The binder, an antibody Fv, covered a patch of primosomal replication protein N from Pseudomonadota made up of an exposed strand, the proline-containing turn after it, and parts of the neighbouring strands, loops and a helix. All structures and binding effects described here are computed predictions and may be mistaken.

Target: MNQEEAAENPNKFGEAGKAGENQFNLTAILVAKSILRYTPAGLPICEFELEHESEQLEASKPRMVKCTVSAVALGVAANQVNGLEVGSLKNWSGFIALRSHKSKSLRFHVCAVREC

Starting design: VH: QVQLVESGGGVVRPGRSLRLSCAASGFTVSDDDMNWVRQAPGKGLEWVAYILYEDDGTYYRDSVKGRFTISRDDSKNTLYLQMNSLRTEDTAVYYCARTVLTYSINTGKHESDVVWGLGTTVTVSS VL: DIVMTQSPLSLSVTPGEPASISCRSSQSLLSSNGLNFLDWYLQKPGHSPQLLIYLASNRASGVPDRFSGSGSGTEYTLKISRVEAEDVGVYYCMQHGDDPYTFGQGTKLEIK

Computed backbone of the complex, before any changes:
């Protein structure tokens, strides 16, 4: 493991780590959403679940992928998701992060929702 | 019914530490955002810290950053405030509070509920 | 930080008469969604605070209808149509439209 890890490490990768790519795009169905809530400082938050199914090439072989992804949206994106019907198929984009610094669980932070 | 009861206050000298506890009943402490708010003798209310329920995101007023740590223990249904390097200006009654603000598409209305504890007194003096 | 300024700081009212408390913010509390992130609290003597009004004009559960809130942007008002003895205490406005959330300095209401 060479350049990807060493050069892009953070405060070990210098500027590359600072600018590191973390872009996650998923075509998925909204299968559950929480009630819209607000932080103590007034920022809207909506938590939801996405279901994805596709065929992907891995090592030049097709495979079926089906998974459920836990997601969250804040601000404008939270209002958008709150307005969607469960069952809606959309293109979701954002980034991946841990649920918290103490968690091993990941969350999809959705920044934008687009029509398929 | 929702109740919050603080404990752990006391009289300490500057530079020492205290840990405040807030025991919750009638709800699970990790299901809602939790806050610490303080009130110095004869003064108004001042926010200290809050913790978000799902993200464990923690936020502090500038004057306590690096000295105070908000946390919770779900197994004990208790919120904590660890206060290190205490100063005389930290003297106050400390309240914990549960805050909820939601919007329902079904009713078209916002709903808010705020539950405060009884407070515990911290006095920092020589 | 958003500075919240209350006026008056002290109020002495004859029972049955109205009372009015103003709150001014150093920045607009009106969100892009049309919500005013301004709450009112009452702290009765010897008690913890209690929510009276949220989002400028909504009465919290159990709050009598003699309490009303109004305003938008940077100017907000709490009114009590007829003050009762149980209304004695310190009233605080609080903004929660931006971090850190902040309180006004308080208005002490007393009975003449």
């Amino acid at each position: 493991m060479n350049q990807e890890e060493a050069a892009e490490n953070p405060n070990k990768f210098g500027e590359a780590g600072k600018a590191g790519e973390n872009q996650f795009n998923l075509t998925a169905i909204l299968v559950a959403k929480s009630i819209l809530r607000y932080t103590p400082a007034g920022l809207p938050i909506c938590e939801f679940e996405l279901e994805h199914e596709s065929e992907q090439l891995e090592a030049s072989k097709p495979r079926m992928v089906k998974c459920t992804v836990s997601a969250v949206a804040l601000g404008v994106a939270a209002n958008q998701v709150n307005g969607l019907e469960v069952g809606s198929l959309k293109n979701w984009s954002g980034f991946i992060a841990l649920r918290s610094h103490k968690s091993k669980s990941l969350r999809f932070h959705v920044c934008a929702v687009r029509e398929c | 019914q929702v109740q919050l009861v603080e404990s752990g206050g006391g009289v300490v000298r500057p530079g020492r530490s205290l840990r405040l506890s807030c025991a919750a009943s009638g709800f699970t402490v990790s299901d809602d955002d939790m806050n610490w708010v303080r009130q110095a003798p004869g003064k108004g209310l001042e926010w200290v810290a809050y913790i978000l329920y799902e993200d464990d995101g923690t936020y502090y007023r500038d004057s306590v950053k690096g000295r105070f740590t908000i946390s919770r223990d779900d197994s004990k249904n208790t919120l904590y405030l660890q206060m290190n390097s205490l100063r005389t200006e930290d003297t106050a009654v400390y309240y914990c509070a549960r805050t909820v603000l939601t919007y329902s598409i079904n009713t078209g209305k916002h709903e808010s509920d705020v539950v405060w504890g009884l407070g515990t007194t911290v006095t920092v003096s020589s | 930080d958003i500075v919240m300024t209350q006026s008056p700081l002290s109020l002495s009212v004859t029972p049955g008469e109205p009372a009015s408390i103003s709150c001014r913010s150093s920045q607009s509390l009106l969100s892009s969604n049309g919500l005013n992130f301004l709450d009112w609290y009452l702290q009765k003597p010897g008690h913890s605070p209690q929510l009276l009004i949220y989002l400028a004009s909504n009465r919290a559960s159990g709050v009598p209808d003699r309490f009303s809130g109004s305003g938008s942007g940077t100017e907000y008002t709490l009114k009590i149509s007829r003050v009762e003895a149980e209304d004695v205490g310190v009233y605080y406005c609080m903004q929660h439209g931006d971090d850190p959330y902040t309180f006004g300095q308080g208005t002490k209401l007393e009975i003449k």

Numbering runs sequentially along each chain, without an antibody scheme. At the start, heavy L101 and Y103 of CDR-H3 paired backbone to backbone with target Y38 and L36. Both antibody chains packed around target Y38 and the turn at P40, A41 and G42, while CDR-H1 and CDR-H2 faced a charged patch containing target R37 and E47.

## Candidate 1

Heavy E54A/light F37M left predicted affinity essentially unchanged, so the starting design remained the baseline. Alanine removed an acid near target E47 and made a backbone hydrogen bond to target R107, but gave up a salt bridge to target R99. In CDR-L1, methionine lay against target A41 and G42, whereas phenylalanine had covered Y38 and G42. Gains and losses may have cancelled.

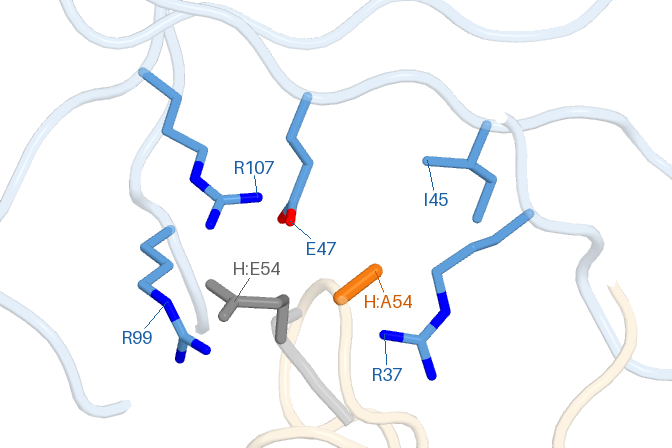
Heavy E54A, with the old side chain gray, the new one orange, and target R37, I45, E47, R99 and R107 blue. In every panel, a dashed line is a polar contact in that particular model; some don't hold up in repeat predictions, and the text doesn't count them.

## Candidate 2

With light Y101L, predicted affinity rose sharply, and this design became the baseline. The CDR-L3 tyrosine had rested on target P40, and leucine reached both P40 and A41. Proline and alanine present a small nonpolar surface, which a compact aliphatic side chain probably fitted better than a long, polar-tipped ring.

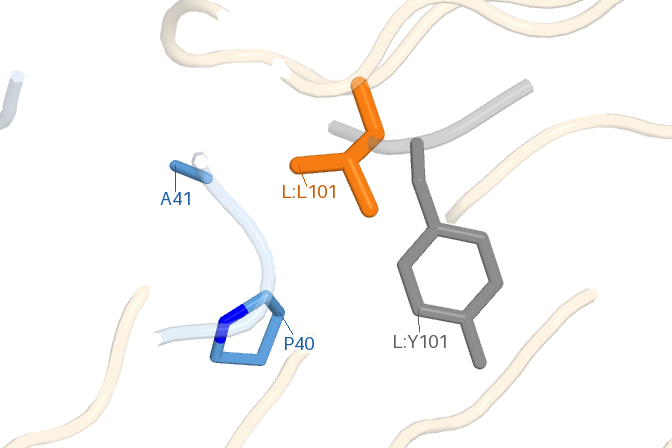
Light Y101L beside target P40 and A41.

## Candidate 3

Heavy S104D/light D98E was superior by the score, and both substitutions were carried forward. Before and after, heavy 104 only grazed target I35, as light 98 did target A41. Elsewhere, heavy E54 traded its salt bridge to target R99 for packing against target I45 and V72, and heavy T102 came off target R37. These contacts offered no clear explanation for the gain.

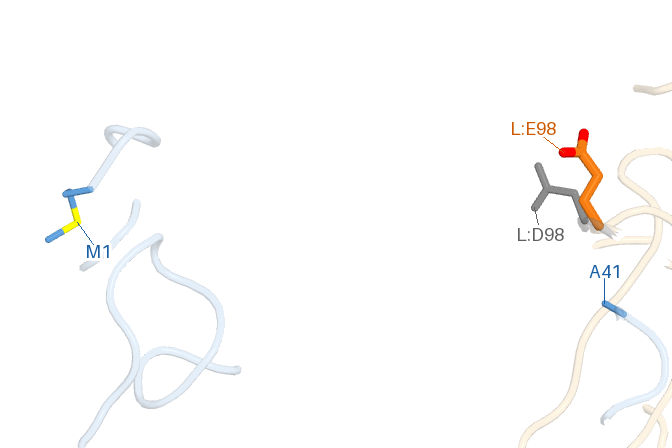
Light D98E with target M1 and A41.

## Candidate 4

Light G97I made no real difference to computed binding and was not kept. Like glycine, isoleucine at this CDR-L3 position hardly reached target A41, so its extra bulk apparently found little to bury. Heavy E54 picked up a backbone hydrogen bond to target R107 without evident benefit.

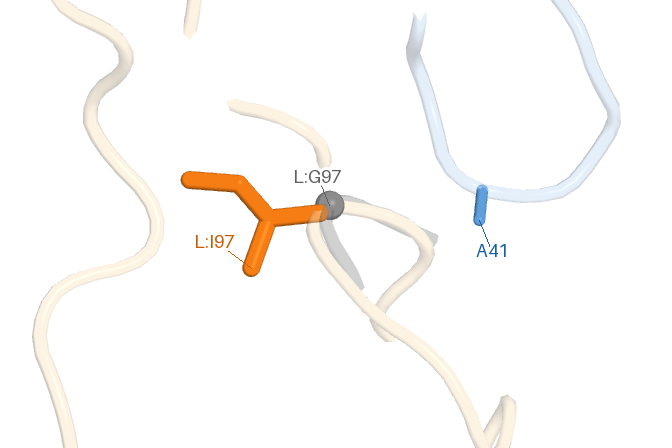
Light G97I near target A41.

## Candidate 5

Computed binding went down steeply with heavy H110L/light L101I, and the baseline stood. Leucine in CDR-H3 still leaned on target Y38 but lacked the histidine's hydrogen bond to it. Light I101 still touched target P40 and A41, although branching closer to the backbone may have altered the fit. Salt bridges from heavy D32 to target R37 and heavy E54 to target R107 gave way to other pairings with R37. Neither substitution could be blamed alone.

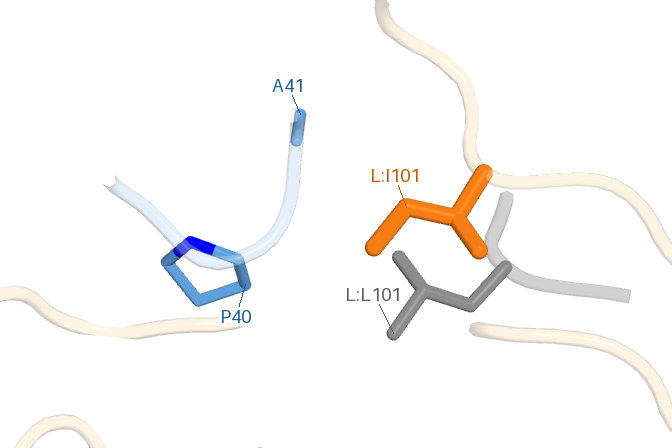
Light L101I beside target P40 and A41.

## Candidate 6

Heavy Y53E/L101A was far inferior by the score and was dropped. In CDR-H2, Y53 had lain across target R37 and E47 and hydrogen-bonded to E47. Glutamate formed a salt bridge with R37 but put negative charge beside E47. Heavy A101 kept the backbone bond to target Y38 while losing the leucine's packing. Both repulsion and reduced burial plausibly contributed.

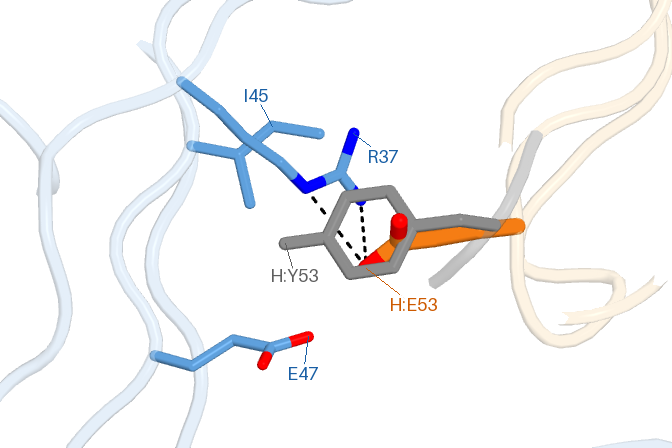
Heavy Y53E among target R37, I45 and E47.

## Candidate 7

With heavy Y103D/light L101V, predicted affinity fell a long way, leaving the baseline in place. The binder shifted on the target, and neither new residue held a stable contact. Heavy 103 lost its backbone bond to target L36 and its packing on L36 and Y38, while light 101 let go of target P40 and A41. Shortening two anchors at once, and charging one, probably undermined the original arrangement.

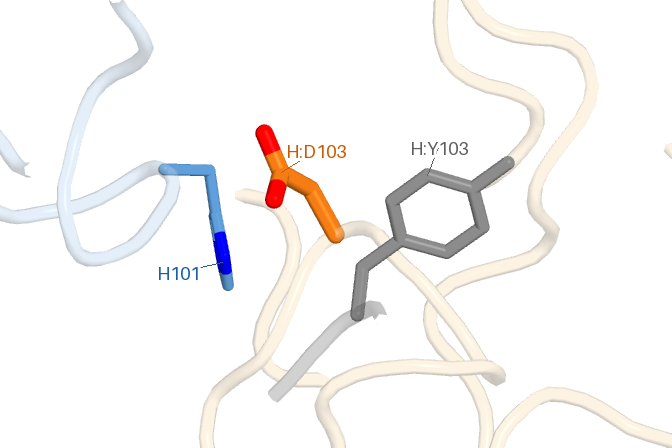
Heavy Y103D near target H101, with the old binder superimposed on the new pose.

## Candidate 8

Heavy I105Y/light G97P sent computed binding down sharply and was set aside. The CDR-H3 isoleucine had sat against N82 in the target helix, whereas tyrosine went to target K33. Proline, like glycine, only brushed target A41, while heavy E54 lost its packing on target I45 and V72. Leaving the helix or constraining the CDR-L3 backbone could each have been costly.

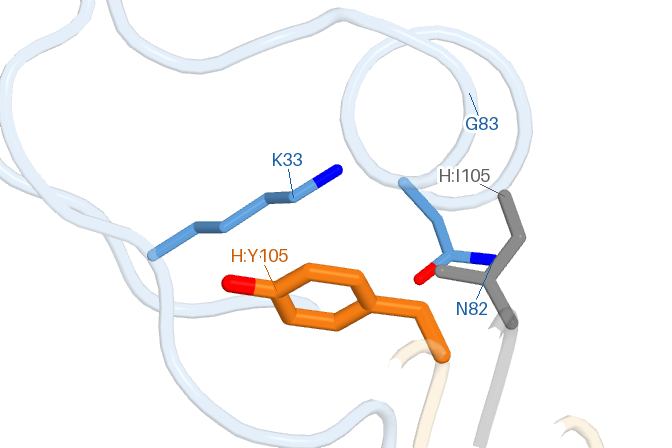
Heavy I105Y with target K33, N82 and G83.

## Candidate 9

Predicted affinity fell with heavy Y53D/H110F, so neither substitution was kept. Aspartate paired with target R37, but sat near the like charge of target E47 and lost the tyrosine's packing and hydrogen bond. Heavy F110 stayed against target Y38 without bonding to it. As with glutamate, an acid at heavy 53 seemed to suit only half of the target's charged pair.

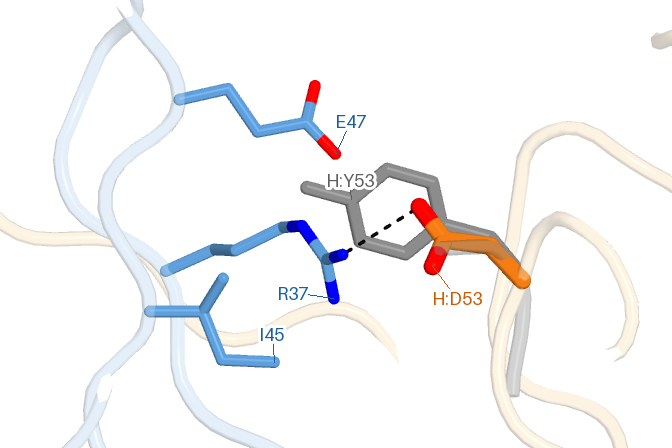
Heavy Y53D among target R37, I45 and E47.

## Candidate 10

Heavy I105T/light G97R was inferior by the score, and the baseline held. The smaller, more polar threonine scarcely reached target N82, and arginine stayed at the fringe of target A41. Heavy E54 returned to target R99 at the expense of target I45 and V72. Both replacements of heavy I105 had now loosened the helix contact, suggesting that it mattered, though each came with a change at light 97.

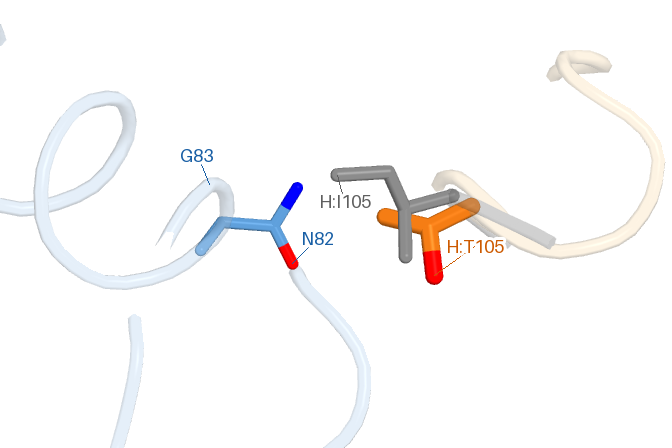
Heavy I105T beside target N82 and G83.

## Candidate 11

Heavy Y53R/T102M brought a large fall in predicted affinity and was discarded. Arginine mirrored the acids, forming a salt bridge with target E47 while crowding the positive target R37. Methionine kept the threonine's contact with target I35 and extended onto R37, which lost its bonds to heavy D31 and D32. A neutral tyrosine probably suited the mixed charges better, although methionine may also have disturbed R37.

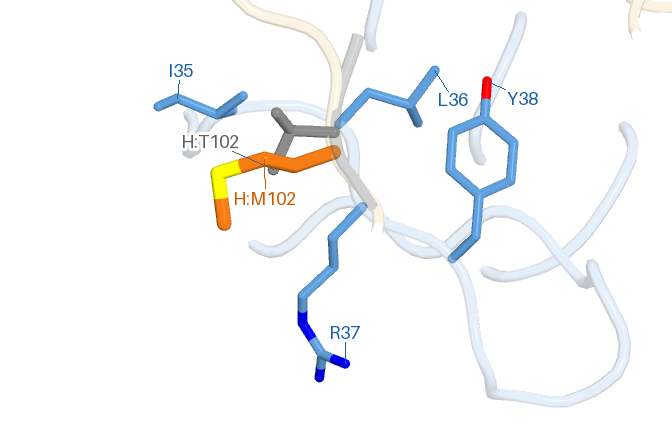
Heavy T102M along target I35, L36, R37 and Y38.

## Candidate 12

With heavy E54V/light N33D, computed binding went up, and both substitutions entered the baseline. Valine stayed against target I45, left V72, and replaced the salt bridge to target R107 with a backbone hydrogen bond. Light D33 retained the asparagine's hydrogen bond to target N79, and heavy framework residue R72 gained a backbone hydrogen bond to target K102. Removing an acid near target E47 while keeping nonpolar contact may have helped, but the two effects were not separated.

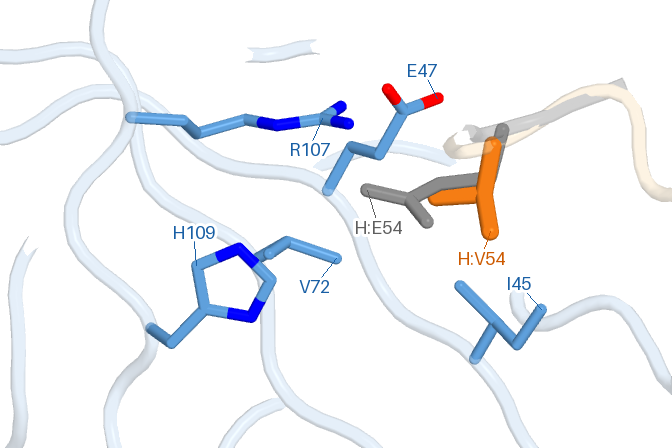
Heavy E54V with target I45, E47, V72, R107 and H109.

## Candidate 13

Heavy D32Y/light G97V was level with the baseline by the score and was not adopted. Tyrosine in CDR-H1 gave up the salt bridge and only skimmed target R37, while valine remained marginal to target A41. Either that bridge was dispensable, or something offset its loss, perhaps a new hydrogen bond from light H96 to the backbone of target P40.

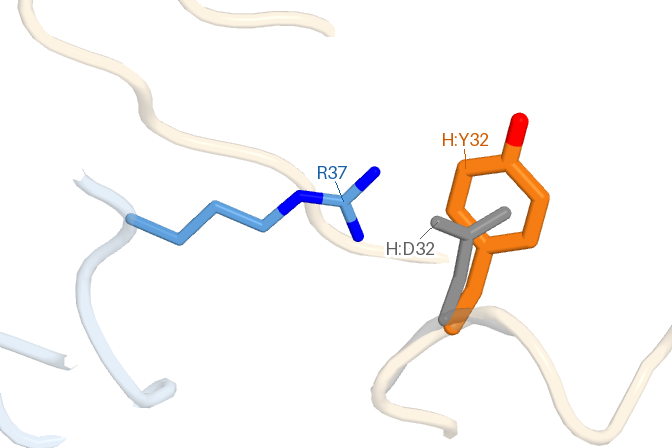
Heavy D32Y near target R37.

## Candidate 14

Predicted affinity held steady with heavy Y50F/light G97D, and the baseline was retained. Phenylalanine kept the tyrosine's contact with target P40 and added A41, suggesting that the ring mattered more than the hydroxyl. Aspartate made little more contact with target A41 than glycine had, and the bond from heavy R72 to target K102 disappeared.

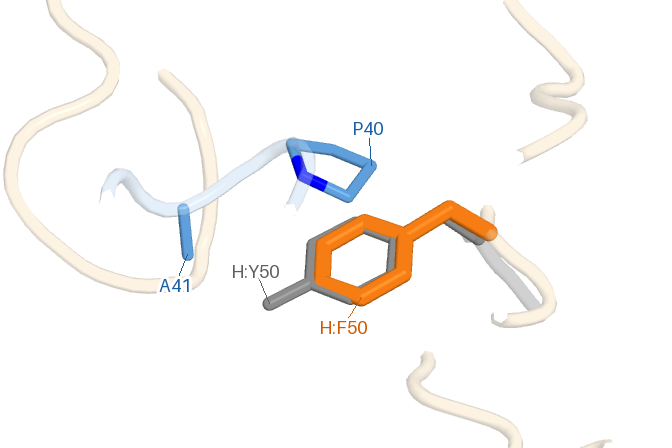
Heavy Y50F beside target P40 and A41.

## Candidate 15

Light H96I left computed binding about where it was and was not carried forward. Histidine and isoleucine made the same backbone-to-backbone hydrogen bond with target G42. That bond uses no side-chain atoms, which probably explained the tolerance.

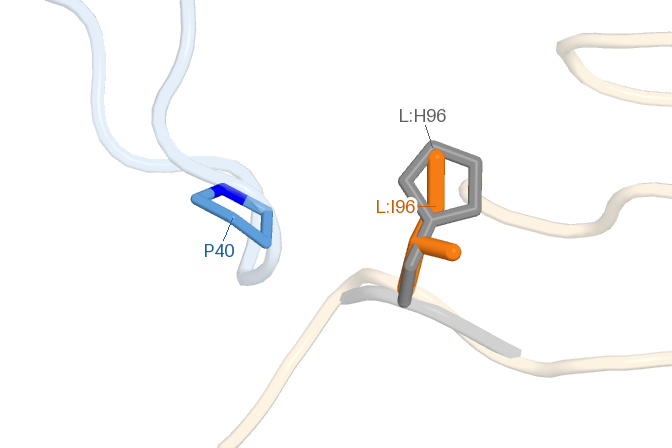
Light H96I near target P40.

## Candidate 16

Heavy H110Y/light H96R roughly tied with the baseline by the score and did not replace it. Arginine kept the bond to target G42, lay against P40, and added hydrogen bonds to the backbone of target T39 and P40. Heavy Y110 touched target Y38 without the histidine's hydrogen bond, and heavy Y103 slipped off that ring. Gains at the turn may have balanced losses around Y38.

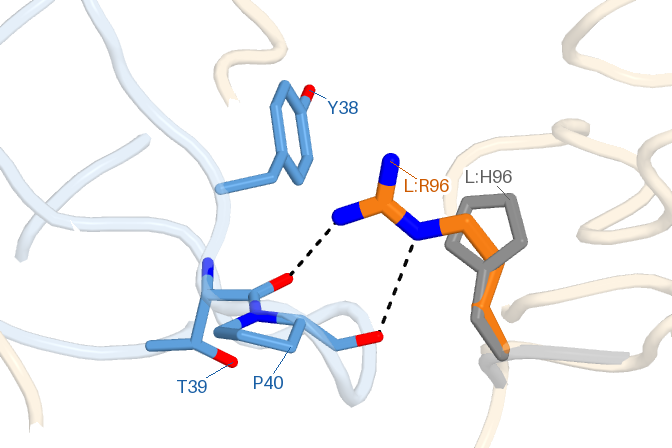
Light H96R with target Y38, T39 and P40.

## The best design and what the target favored

Candidate 12 was the best overall, with predicted affinity far above that of the start and a confidently modelled interface. It carried heavy E54V/S104D and light N33D/D98E/Y101L.

Final design: VH: QVQLVESGGGVVRPGRSLRLSCAASGFTVSDDDMNWVRQAPGKGLEWVAYILYVDDGTYYRDSVKGRFTISRDDSKNTLYLQMNSLRTEDTAVYYCARTVLTYDINTGKHESDVVWGLGTTVTVSS VL: DIVMTQSPLSLSVTPGEPASISCRSSQSLLSSDGLNFLDWYLQKPGHSPQLLIYLASNRASGVPDRFSGSGSGTEYTLKISRVEAEDVGVYYCMQHGEDPLTFGQGTKLEIK

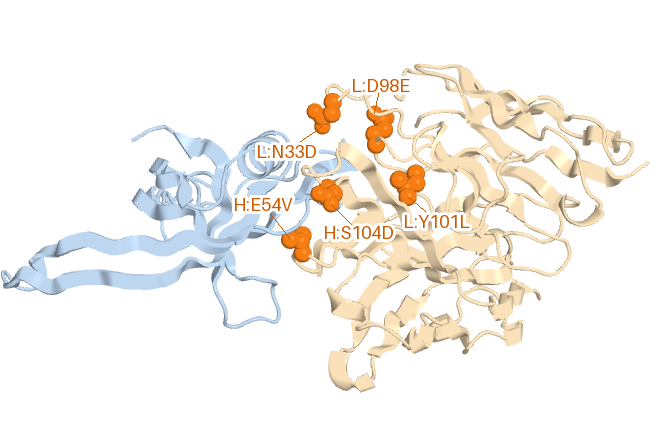
The whole final complex, with the target pale blue, the binder pale orange, and side chains that differ from the start as orange spheres.

The predictions favored close nonpolar packing around target P40 and A41, with an aromatic ring at heavy 50 and leucine at light 101, the only gain traced to a single substitution. Along target L36 to Y38, they favored keeping heavy L101 and Y103, which combined backbone pairing with bulky side-chain packing, and a ring such as histidine at heavy 110. The preferred design also placed heavy I105 against the target helix, neutral heavy Y53 across target R37 and E47, and a small hydrophobic residue, heavy V54, on target I45.

Light 96 and 97 accepted several side chains without predicted gain. The changes to avoid, all inferred from paired substitutions, were either charge at heavy 53, smaller residues at heavy 101 or 103, leucine at heavy 110, beta-branched residues at light 101, and replacements that pulled heavy 105 away from target N82.